Scientist: The target is a HicB-like antitoxin domain-containing protein: MKFAPKGKGSGVKSHIFKVVIEEDRFEDGRKAYHASCPALWGCHTWGHTAEEALANIQEAVELYVEDLRAAGEPIPVDPDRGAVEWPSPSVAINV

The starting binder is a nanobody, numbered sequentially rather than by an antibody scheme: QVQLVESGGGLVQPGRSLRLSCAASGYSLSRIMTAWYRQAPGKQRELVASIMFPRITTYADSVKGRFTISRDNGKNTVYLQMNSLKPEDTAVYYCNVNGNEYWGQGTQVTVSS

The predicted pose of the binder on its target:
């Protein structure tokens, strides 16, 4: 029996998510940075710097999407909440 | 609708430990941010610790190394293990889901000799 590679599902798509980073405070009064992803309900992280909060939310969004896929749930596409699908690979940079 | 029930508070002596629990119904906590806040008398609720996924945790510096936040997905419960308790940890502790949207009723922790 011979299996040929399937083309279906071989295309790469990009899912792009808006994140929001805001200043907040820890209980000891030190500055916190709160990051959230509006299109992913419950997706929030904190960091001690804006850079840490951004890194944390990026990892959280990746894990959230992996969990949705593992559960057979659709990845949100909701332009009003900043979630879009691009039909090809993409690269994002923060400047 | 998410409902949250905190438990595990009490009166303990300095240096002792407590484990707080936040049990949720209505949603699975497995992909949802849960945070512990505390409110001391005359103060606002302020962030103590948060967990989004097991390896994405954040702690206030004042509790780092003493407190550990964790989640048991099978019980849909988030825990705060509080070791080496100090009088300044005295507060009502609240769990929160999805940022500022859902809160429990709170559990009192009193650290006093």
């Amino acid at each position: 029996m011979k299996f040929a590679p399937k083309g279906k599902g071989s295309g790469v798509k990009s899912h792009i998510f808006k994140v929001v980073i805001e200043e907040d405070r820890f209980e000891d009064g030190r500055k916190a940075y709160h990051a959230s992803c509006p299109a992913l309900w419950g997706c929030h992280t904190w960091g001690h710097t804006a850079e840490e909060a951004l890194a944390n939310i990026q990892e959280a969004v990746e894990l959230y999407v992996e969990d949705l896929r593992a559960a057979g749930e659709p990845i949100p596409v909701d332009p009003d909440r900043g979630a879009v699908e691009w039909p090809s690979p993409s690269v994002a940079i923060n400047v | 609708q998410v409902q949250l029930v905190e438990s595990g508070g009490g009166l303990v002596q300095p240096g002792r430990s407590l484990r707080l629990s936040c049990a949720a119904s209505g949603y699975s906590l497995s992909r949802i941010m849960t945070a512990w806040y505390r409110q001391a008398p005359g103060k606002q609720r302020e962030l103590v610790a948060s967990i989004m996924f097991p390896r994405i945790t954040t702690y206030a510096d004042s509790v780092k190394g003493r407190f550990t936040i964790s989640r048991d997905n099978g019980k849909n419960t988030v825990y705060l293990q509080m070791n080496s308790l100090k009088p300044e940890d005295t507060a009502v502790y609240y769990c929160n889901v999805n940022g500022n949207e859902y809160w429990g009723q709170g559990t009192q922790v009193t650290v006093s000799s």

What does the site look like?

Colleague: The target offers a loop with W41 and G42, strands bearing F26, H44 and W46, a helical face around Y64 and D67, and the acidic pair E27 and D28. All three binder CDRs take part, along with the framework. Every structure and outcome here is a computational prediction, not a measurement.

Scientist: Take Y27->N, R31->Q and Y59->R. Binder Y27 rests on target W41, R31 touches Y64 and salt-bridges D67 and E73, and Y59's backbone hydrogen-bonds to target H48. Do these replacements make the association less stable?

Colleague: Yes, it is predicted to be far less stable, with no reliable pose. Losing R31's charge may contribute, but the three effects aren't separable.

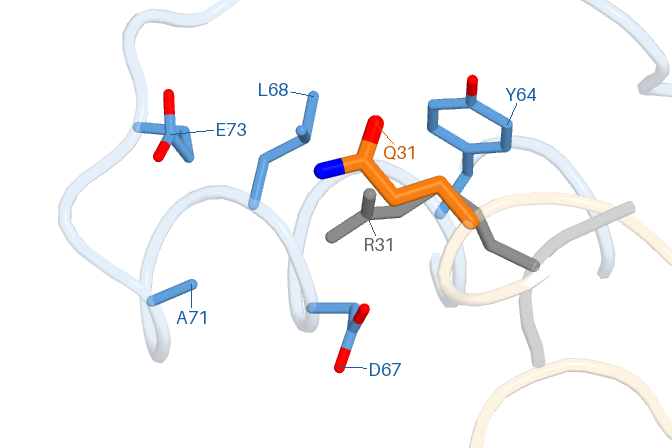
R31->Q, with the old side chain gray, the new one orange, and target residues including Y64, D67 and E73 blue. In every panel, a dashed line is a polar contact in that particular model; the text counts only contacts that most of the models share.

Scientist: Quick check on R31->L, I32->V and T58->V. Besides R31's salt bridges, this involves I32, against target W41 and G42, and T58, which touches target F26 and W46 and hydrogen-bonds to W46's backbone. Gain, loss, or wash?

Colleague: A large predicted loss, without a trustworthy pose. Removing both a charge and a hydroxyl plausibly costs polar bonds.

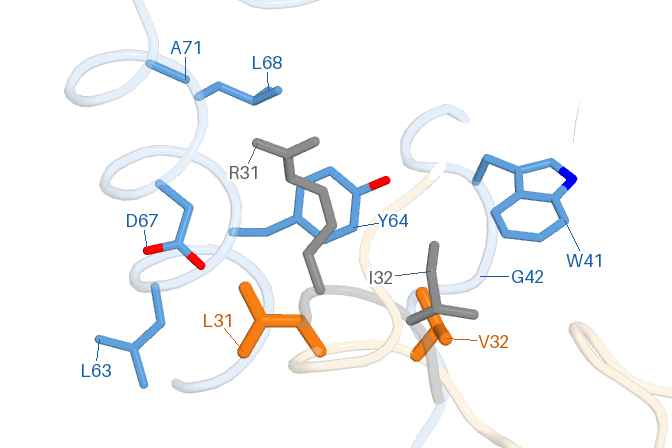
R31->L and I32->V near target W41, G42, Y64 and D67.

Scientist: Binder S50 and T58 both touch target W46, while N98 hydrogen-bonds to target G42 and H44. True or false: S50->K, T58->S and N98->D would cost some binding.

Colleague: True, predicted binding falls sharply and the placement is uncertain. Lysine may crowd W46, and aspartate lacks asparagine's side-chain hydrogen-bond donor.

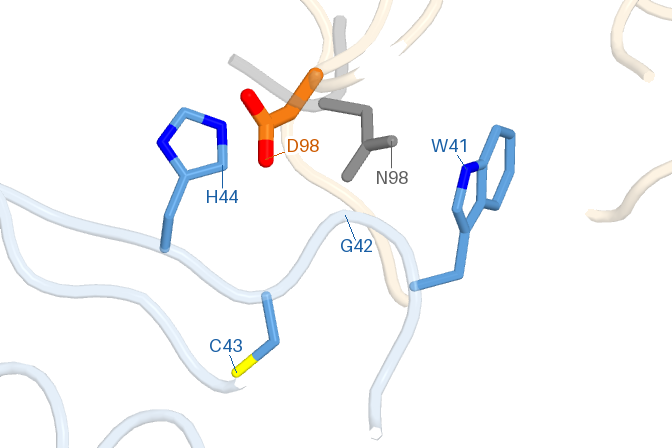
N98->D beside target W41, G42, C43 and H44.

Scientist: Is I32->H alone, where isoleucine meets target W41 and G42, predicted to strengthen or weaken binding?

Colleague: To weaken it greatly. No dependable pose emerges, so I can only infer that a rigid polar ring fits this loop poorly.

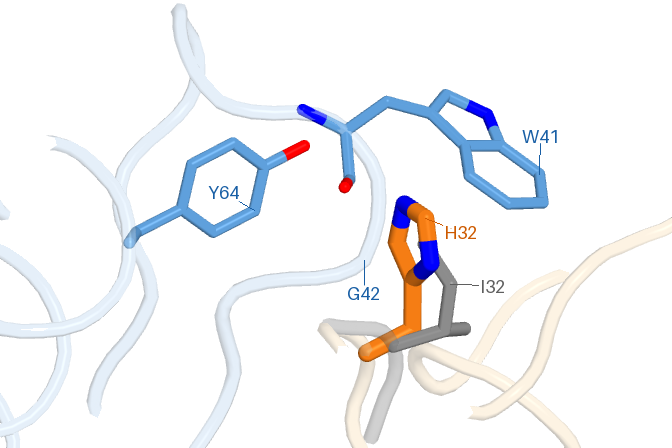
I32->H overlaid on the earlier pose, near target W41, G42 and Y64.

Scientist: Binder S50 and T58 lie against target W46, and F53 against helical A60, L63 and Y64. Is binding preserved with S50->Y, F53->M and T58->V?

Colleague: No, modelled binding is much reduced, with no settled arrangement. Tyrosine could be too bulky beside W46, or the missing ring or hydroxyl could matter.

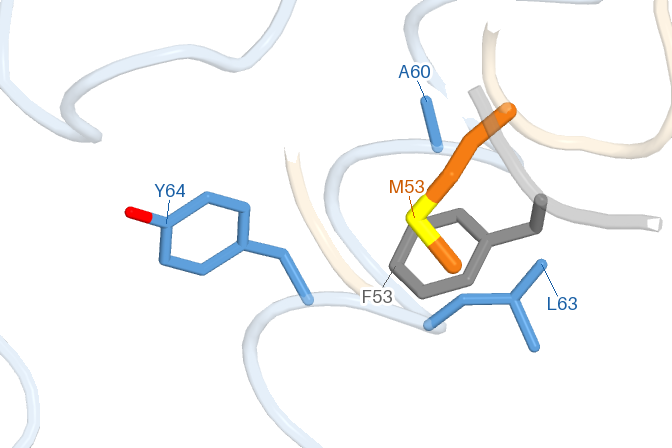
F53->M beside target A60, L63 and Y64.

Scientist: Binder M33 touches target H44 and W46 and makes a backbone-to-backbone hydrogen bond with G42. Is M33->H tolerated without loss of affinity?

Colleague: No, predicted affinity drops steeply, and the pose is unresolved. Histidine has the same backbone, so its shorter, stiffer side chain is the likelier problem.

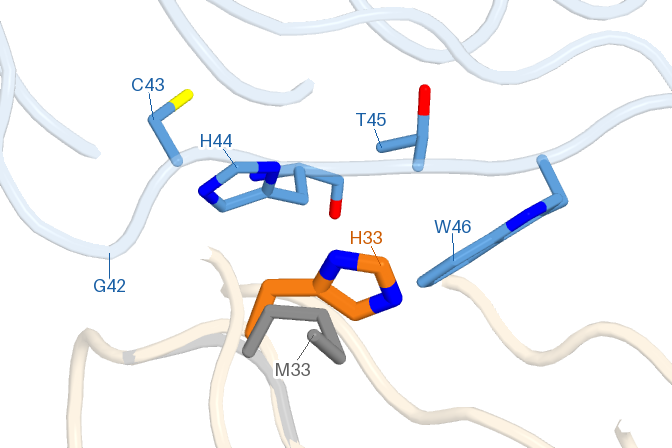
M33->H overlaid on the earlier pose, near target G42, H44 and W46.

Scientist: Does R31->I alone, replacing the arginine that touches target Y64 and pairs with D67 and E73, make the association less stable?

Colleague: Yes, far less stable in the prediction, with no credible pose. This isolates position 31 and suggests that a short hydrophobe can't replace arginine's reach and positive charge.

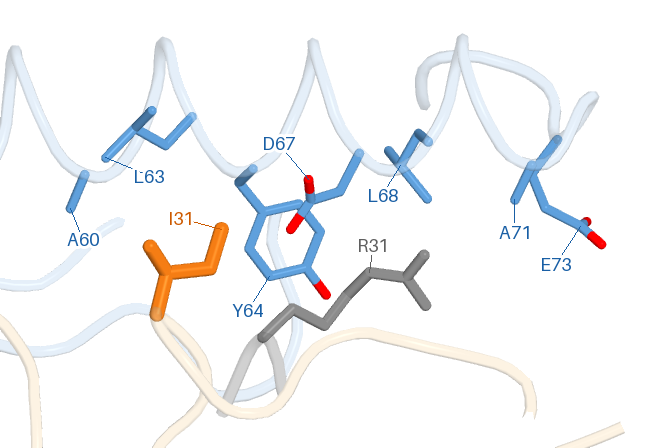
R31->I near target Y64, D67 and E73.

Scientist: In CDR3, G99 only grazes target H44. Is G99->D a gain, loss, or wash?

Colleague: A predicted wash. Aspartate reaches target H34 and H44, but the cost of partly burying its charge may offset that contact. The starting nanobody remains the best design so far.

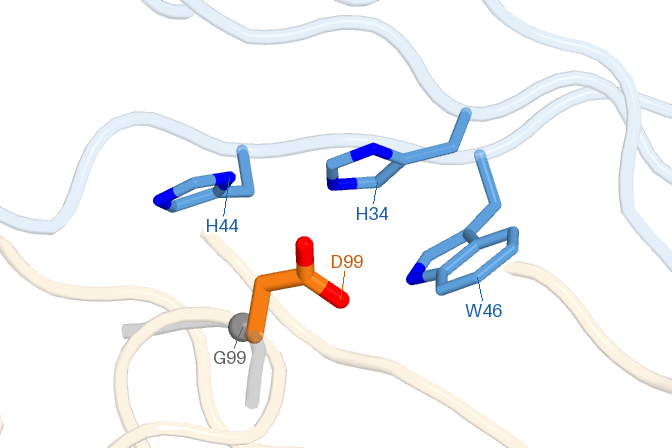
G99->D beside target H34, H44 and W46.

Scientist: Binder M52 nestles among target G42, C43, T45 and Y64, while T58 bonds to target W46 and Y59 to H48. True or false: M52->W, T58->L and Y59->E would cost binding.

Colleague: True, the computed loss is large, and new contacts can't be assigned reliably. Tryptophan may overfill methionine's space, and leucine can't supply threonine's side-chain hydrogen bond.

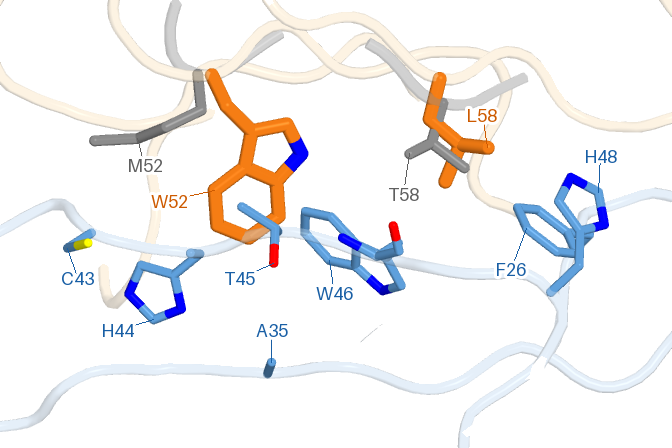
M52->W and T58->L overlaid on the earlier pose, near target F26, C43, T45 and W46.

Scientist: Binder R31 pairs with target D67 and E73, R55 with target E59, and Y59's backbone bonds to H48. Is the candidate with R31->H, R55->K and Y59->I predicted to bind more strongly or weakly?

Colleague: Much more weakly, with no convincing pose. Lysine keeps its position's charge, whereas histidine is short and mostly neutral, making position 31 a suspect.

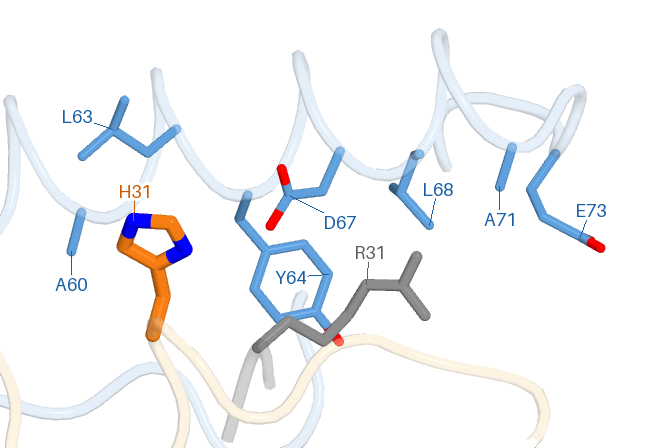
R31->H near target Y64, D67 and E73.

Scientist: Consider R31->Y, T58->L and E101->Y. R31 holds those two target acids, T58 bonds to target W46, and E101 just brushes target W41. Is binding preserved?

Colleague: No, it is predicted to be greatly reduced, and the pose is doubtful. Again, the missing charge and hydroxyl may explain it; E101->Y can't be judged separately.

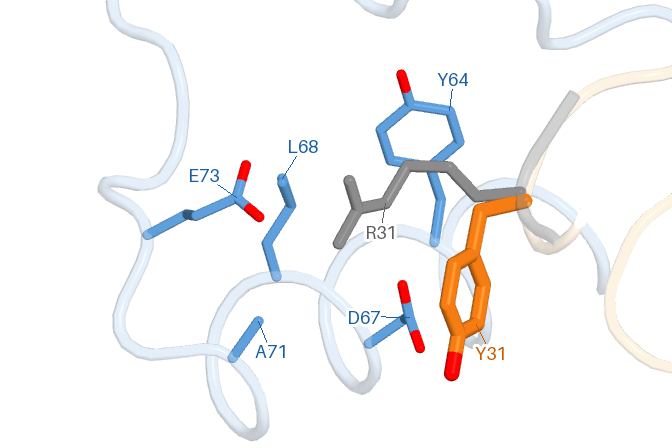
R31->Y overlaid on the earlier pose, near target Y64, D67 and E73.

Scientist: Binder I32 meets target W41 and G42, M33 meets G42, H44 and W46, and G99 hardly reaches H44. Are I32->T, M33->Q and G99->Y tolerated without loss of affinity?

Colleague: Yes, and predicted affinity even improves, making this the best design so far. T32 and Q33 keep their predecessors' contacts, including the backbone bond to G42, while Y99 lies against target H34, H44 and W46. Binder R31 also gains target L68, and CDR2 contacts shift slightly. A ring filling the space beside three aromatic side chains is an attractive explanation, but no replacement is isolated.

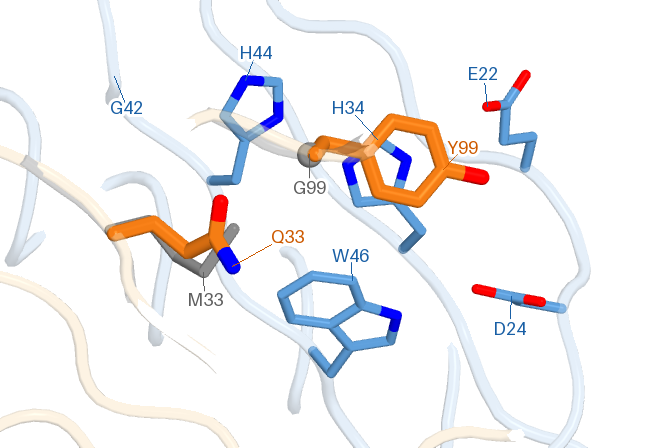
M33->Q and G99->Y near target H34, G42, H44 and W46.

Scientist: With those three carried forward, binder M52 touches target G42, C43, T45, A60 and Y64. Does M52->F make the association less stable?

Colleague: Yes, computed stability falls a long way. F52 meets target H44, T45 and W46, giving up the loop and helix contacts. Binder Q33 loses target W46, and framework R38 loses its salt bridge to target E27. Flexible methionine probably fits between strand and helix in a way the ring can't.

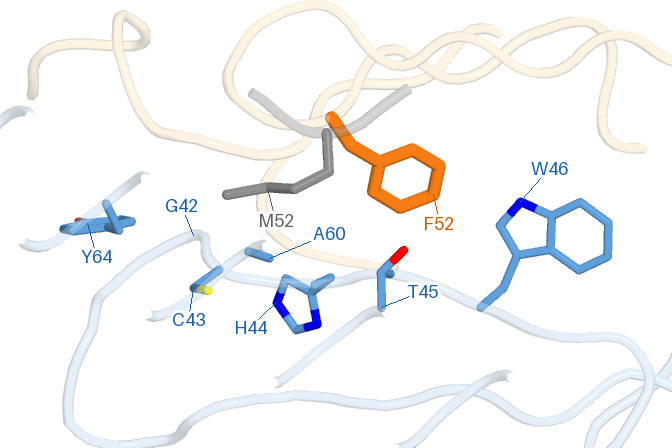
M52->F among target C43, H44, T45, W46 and Y64.

Scientist: Quick check on Y59->F, where the binder's backbone bonds to target H48: gain, loss, or wash?

Colleague: A predicted gain, so F59 joins the best design so far. The bond to H48 stays. In the framework, A35 gains contact with target W46, and Y37 and L47 gain hydrogen bonds to target D24 and R25 respectively, while binder D61 and S62 each lose one. The framework may settle differently, but position 59's own contacts don't explain the gain.

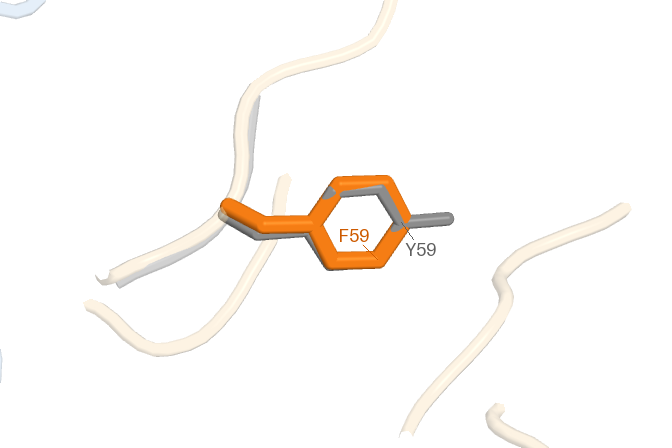
Y59->F, with no target residue close enough to draw.

Scientist: Binder T58 touches target F26 and W46, F59 bonds to H48, and Y99 covers H34, H44 and W46. True or false: T58->I, F59->T and Y99->V would cost binding.

Colleague: True, a great deal is predicted to be lost, along with any clear pose. Isoleucine lacks the hydroxyl, and valine probably can't span those three rings.

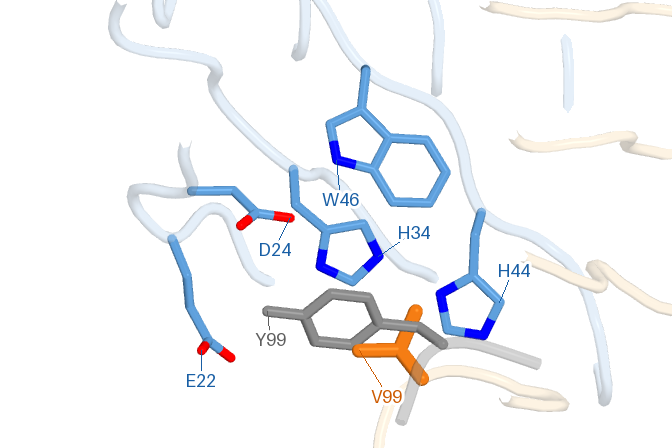
Y99->V near target H34, H44 and W46.

Scientist: Now R31->K, N98->Q and Y99->F. R31 touches target Y64 and L68 and pairs with D67 and E73, N98 bonds to target G42 and H44, and Y99 meets the aromatic cluster. Is binding predicted to strengthen or weaken?

Colleague: To weaken severely, with no reliable placement. These replacements are conservative, so exact length or hydrogen-bond geometry probably matters at one or more of the positions.

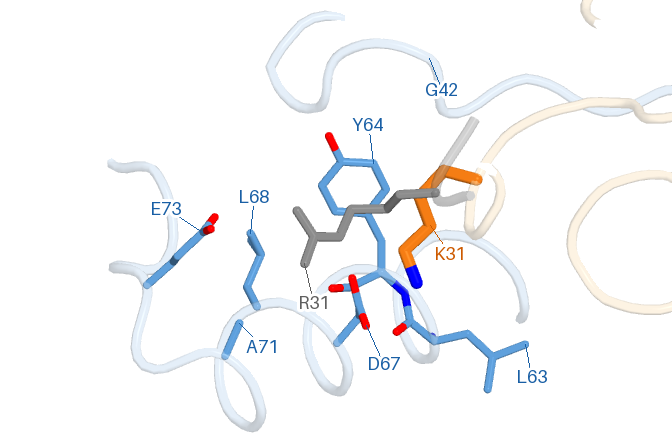
R31->K near target Y64, D67, L68 and E73.

Scientist: Binder T32 touches target W41 and G42, P54 touches target L63, and F59's backbone bonds to H48. Is binding preserved with T32->L, P54->D and F59->Y?

Colleague: Preserved and improved, by prediction, so this becomes the best design so far. L32 keeps only W41, D54 has no persistent target contact, and the restored Y59 keeps its bond. Binder R55 picks up target L63, and the backbones of D61 and S62 bond to target D28, while binder A35 and Y37 lose their recent contacts. Leucine may suit tryptophan's face, or removing proline may relax CDR2, but the contacts don't settle the cause.

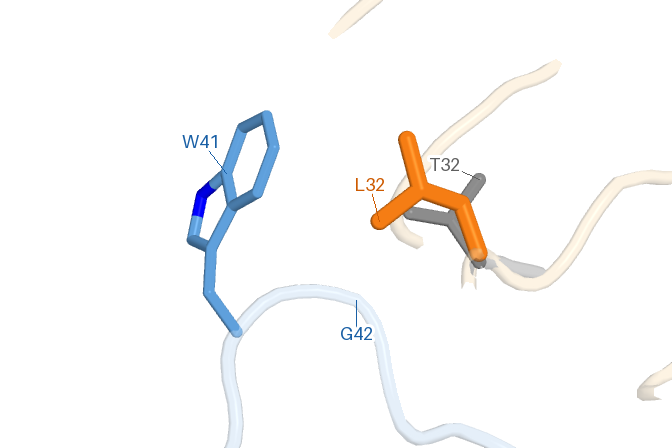
T32->L beside target W41 and G42.

Scientist: Binder T58 still rests on target F26 and W46 and bonds to W46's backbone. Is T58->R tolerated without loss of affinity?

Colleague: No, expected affinity is far lower. R58 still touches both rings, and even adds a hydrogen bond to target H48 and a salt bridge to target E52. But the bond to W46's backbone goes, as does binder Y59's bond to H48. Those close-fitting bonds are apparently worth more than the new charge pair.

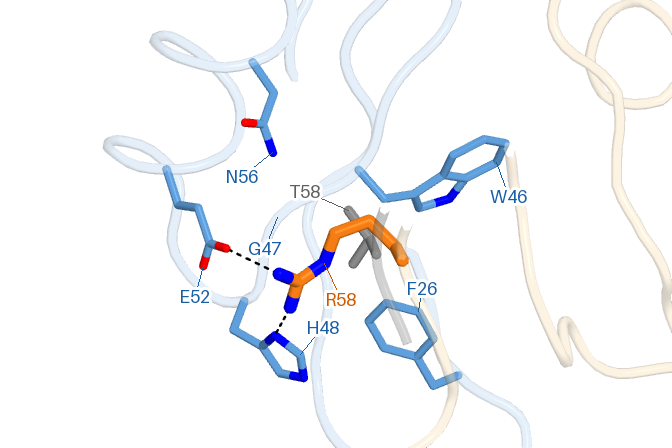
T58->R near target F26, W46, H48 and E52.

Scientist: Binder Q33 meets target G42, H44 and W46, M52 meets target C43, T45, A60 and Y64, and E101 skims W41. Do Q33->W, M52->V and E101->I make the association less stable?

Colleague: Yes, it is modelled as much less stable. W33 keeps the G42 bond and H44 contact but trades W46 for T45. V52 makes only glancing contact, I101 makes nothing lasting, and several framework contacts with target E27 disappear. Valine may be too short and tryptophan too bulky, though neither is isolated.

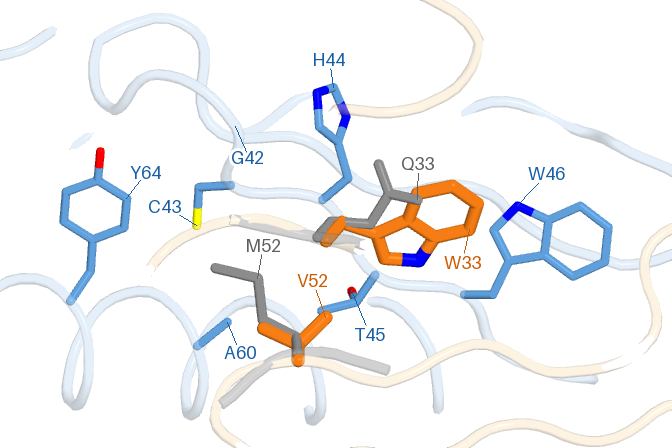
M52->V and Q33->W among target G42, H44, T45, W46 and Y64.

Scientist: Which candidate is best overall?

Colleague: The one carrying I32->L, M33->Q, P54->D and G99->Y, with position 59 back at tyrosine. It is predicted to bind far better than the start, with a confidently modelled interface: QVQLVESGGGLVQPGRSLRLSCAASGYSLSRLQTAWYRQAPGKQRELVASIMFDRITTYADSVKGRFTISRDNGKNTVYLQMNSLKPEDTAVYYCNVNYNEYWGQGTQVTVSS

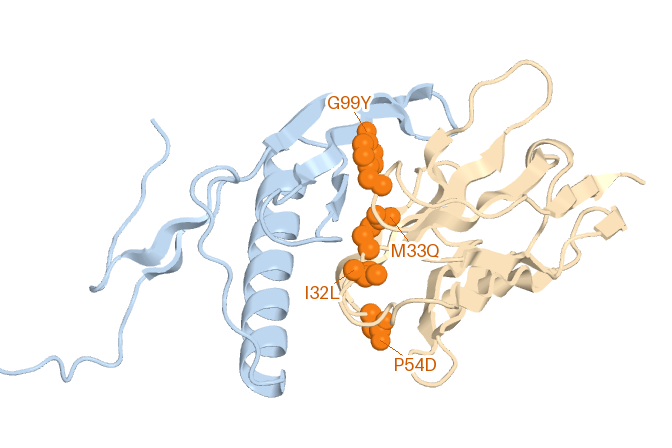
The whole final complex, with the target pale blue, the binder pale orange, and side chains that differ from the start as orange spheres.

Scientist: So what does this target want from a binder?

Colleague: The predictions favor arginine at binder position 31, reaching target D67 and E73; flexible methionine at 52, between strand and helix; and threonine at 58, bonding to target W46's backbone. A single replacement at each is enough to do great harm.

The favored design also has leucine at 32 against target W41, glutamine at 33 along H44 and W46, and tyrosine at 99 over H34, H44 and W46, though these, like D54, arrive in groups. It retains binder F53 on the helix, N98's hydrogen bonds to target G42 and H44, and the framework's hold on target F26, E27 and D28. Position 59 bonds through its backbone and accommodates tyrosine or phenylalanine.

The predictions argue against isoleucine at 31, histidine at 32 or 33, phenylalanine at 52 and arginine at 58, and more generally against adding contacts at the expense of existing bonds to the target's backbone.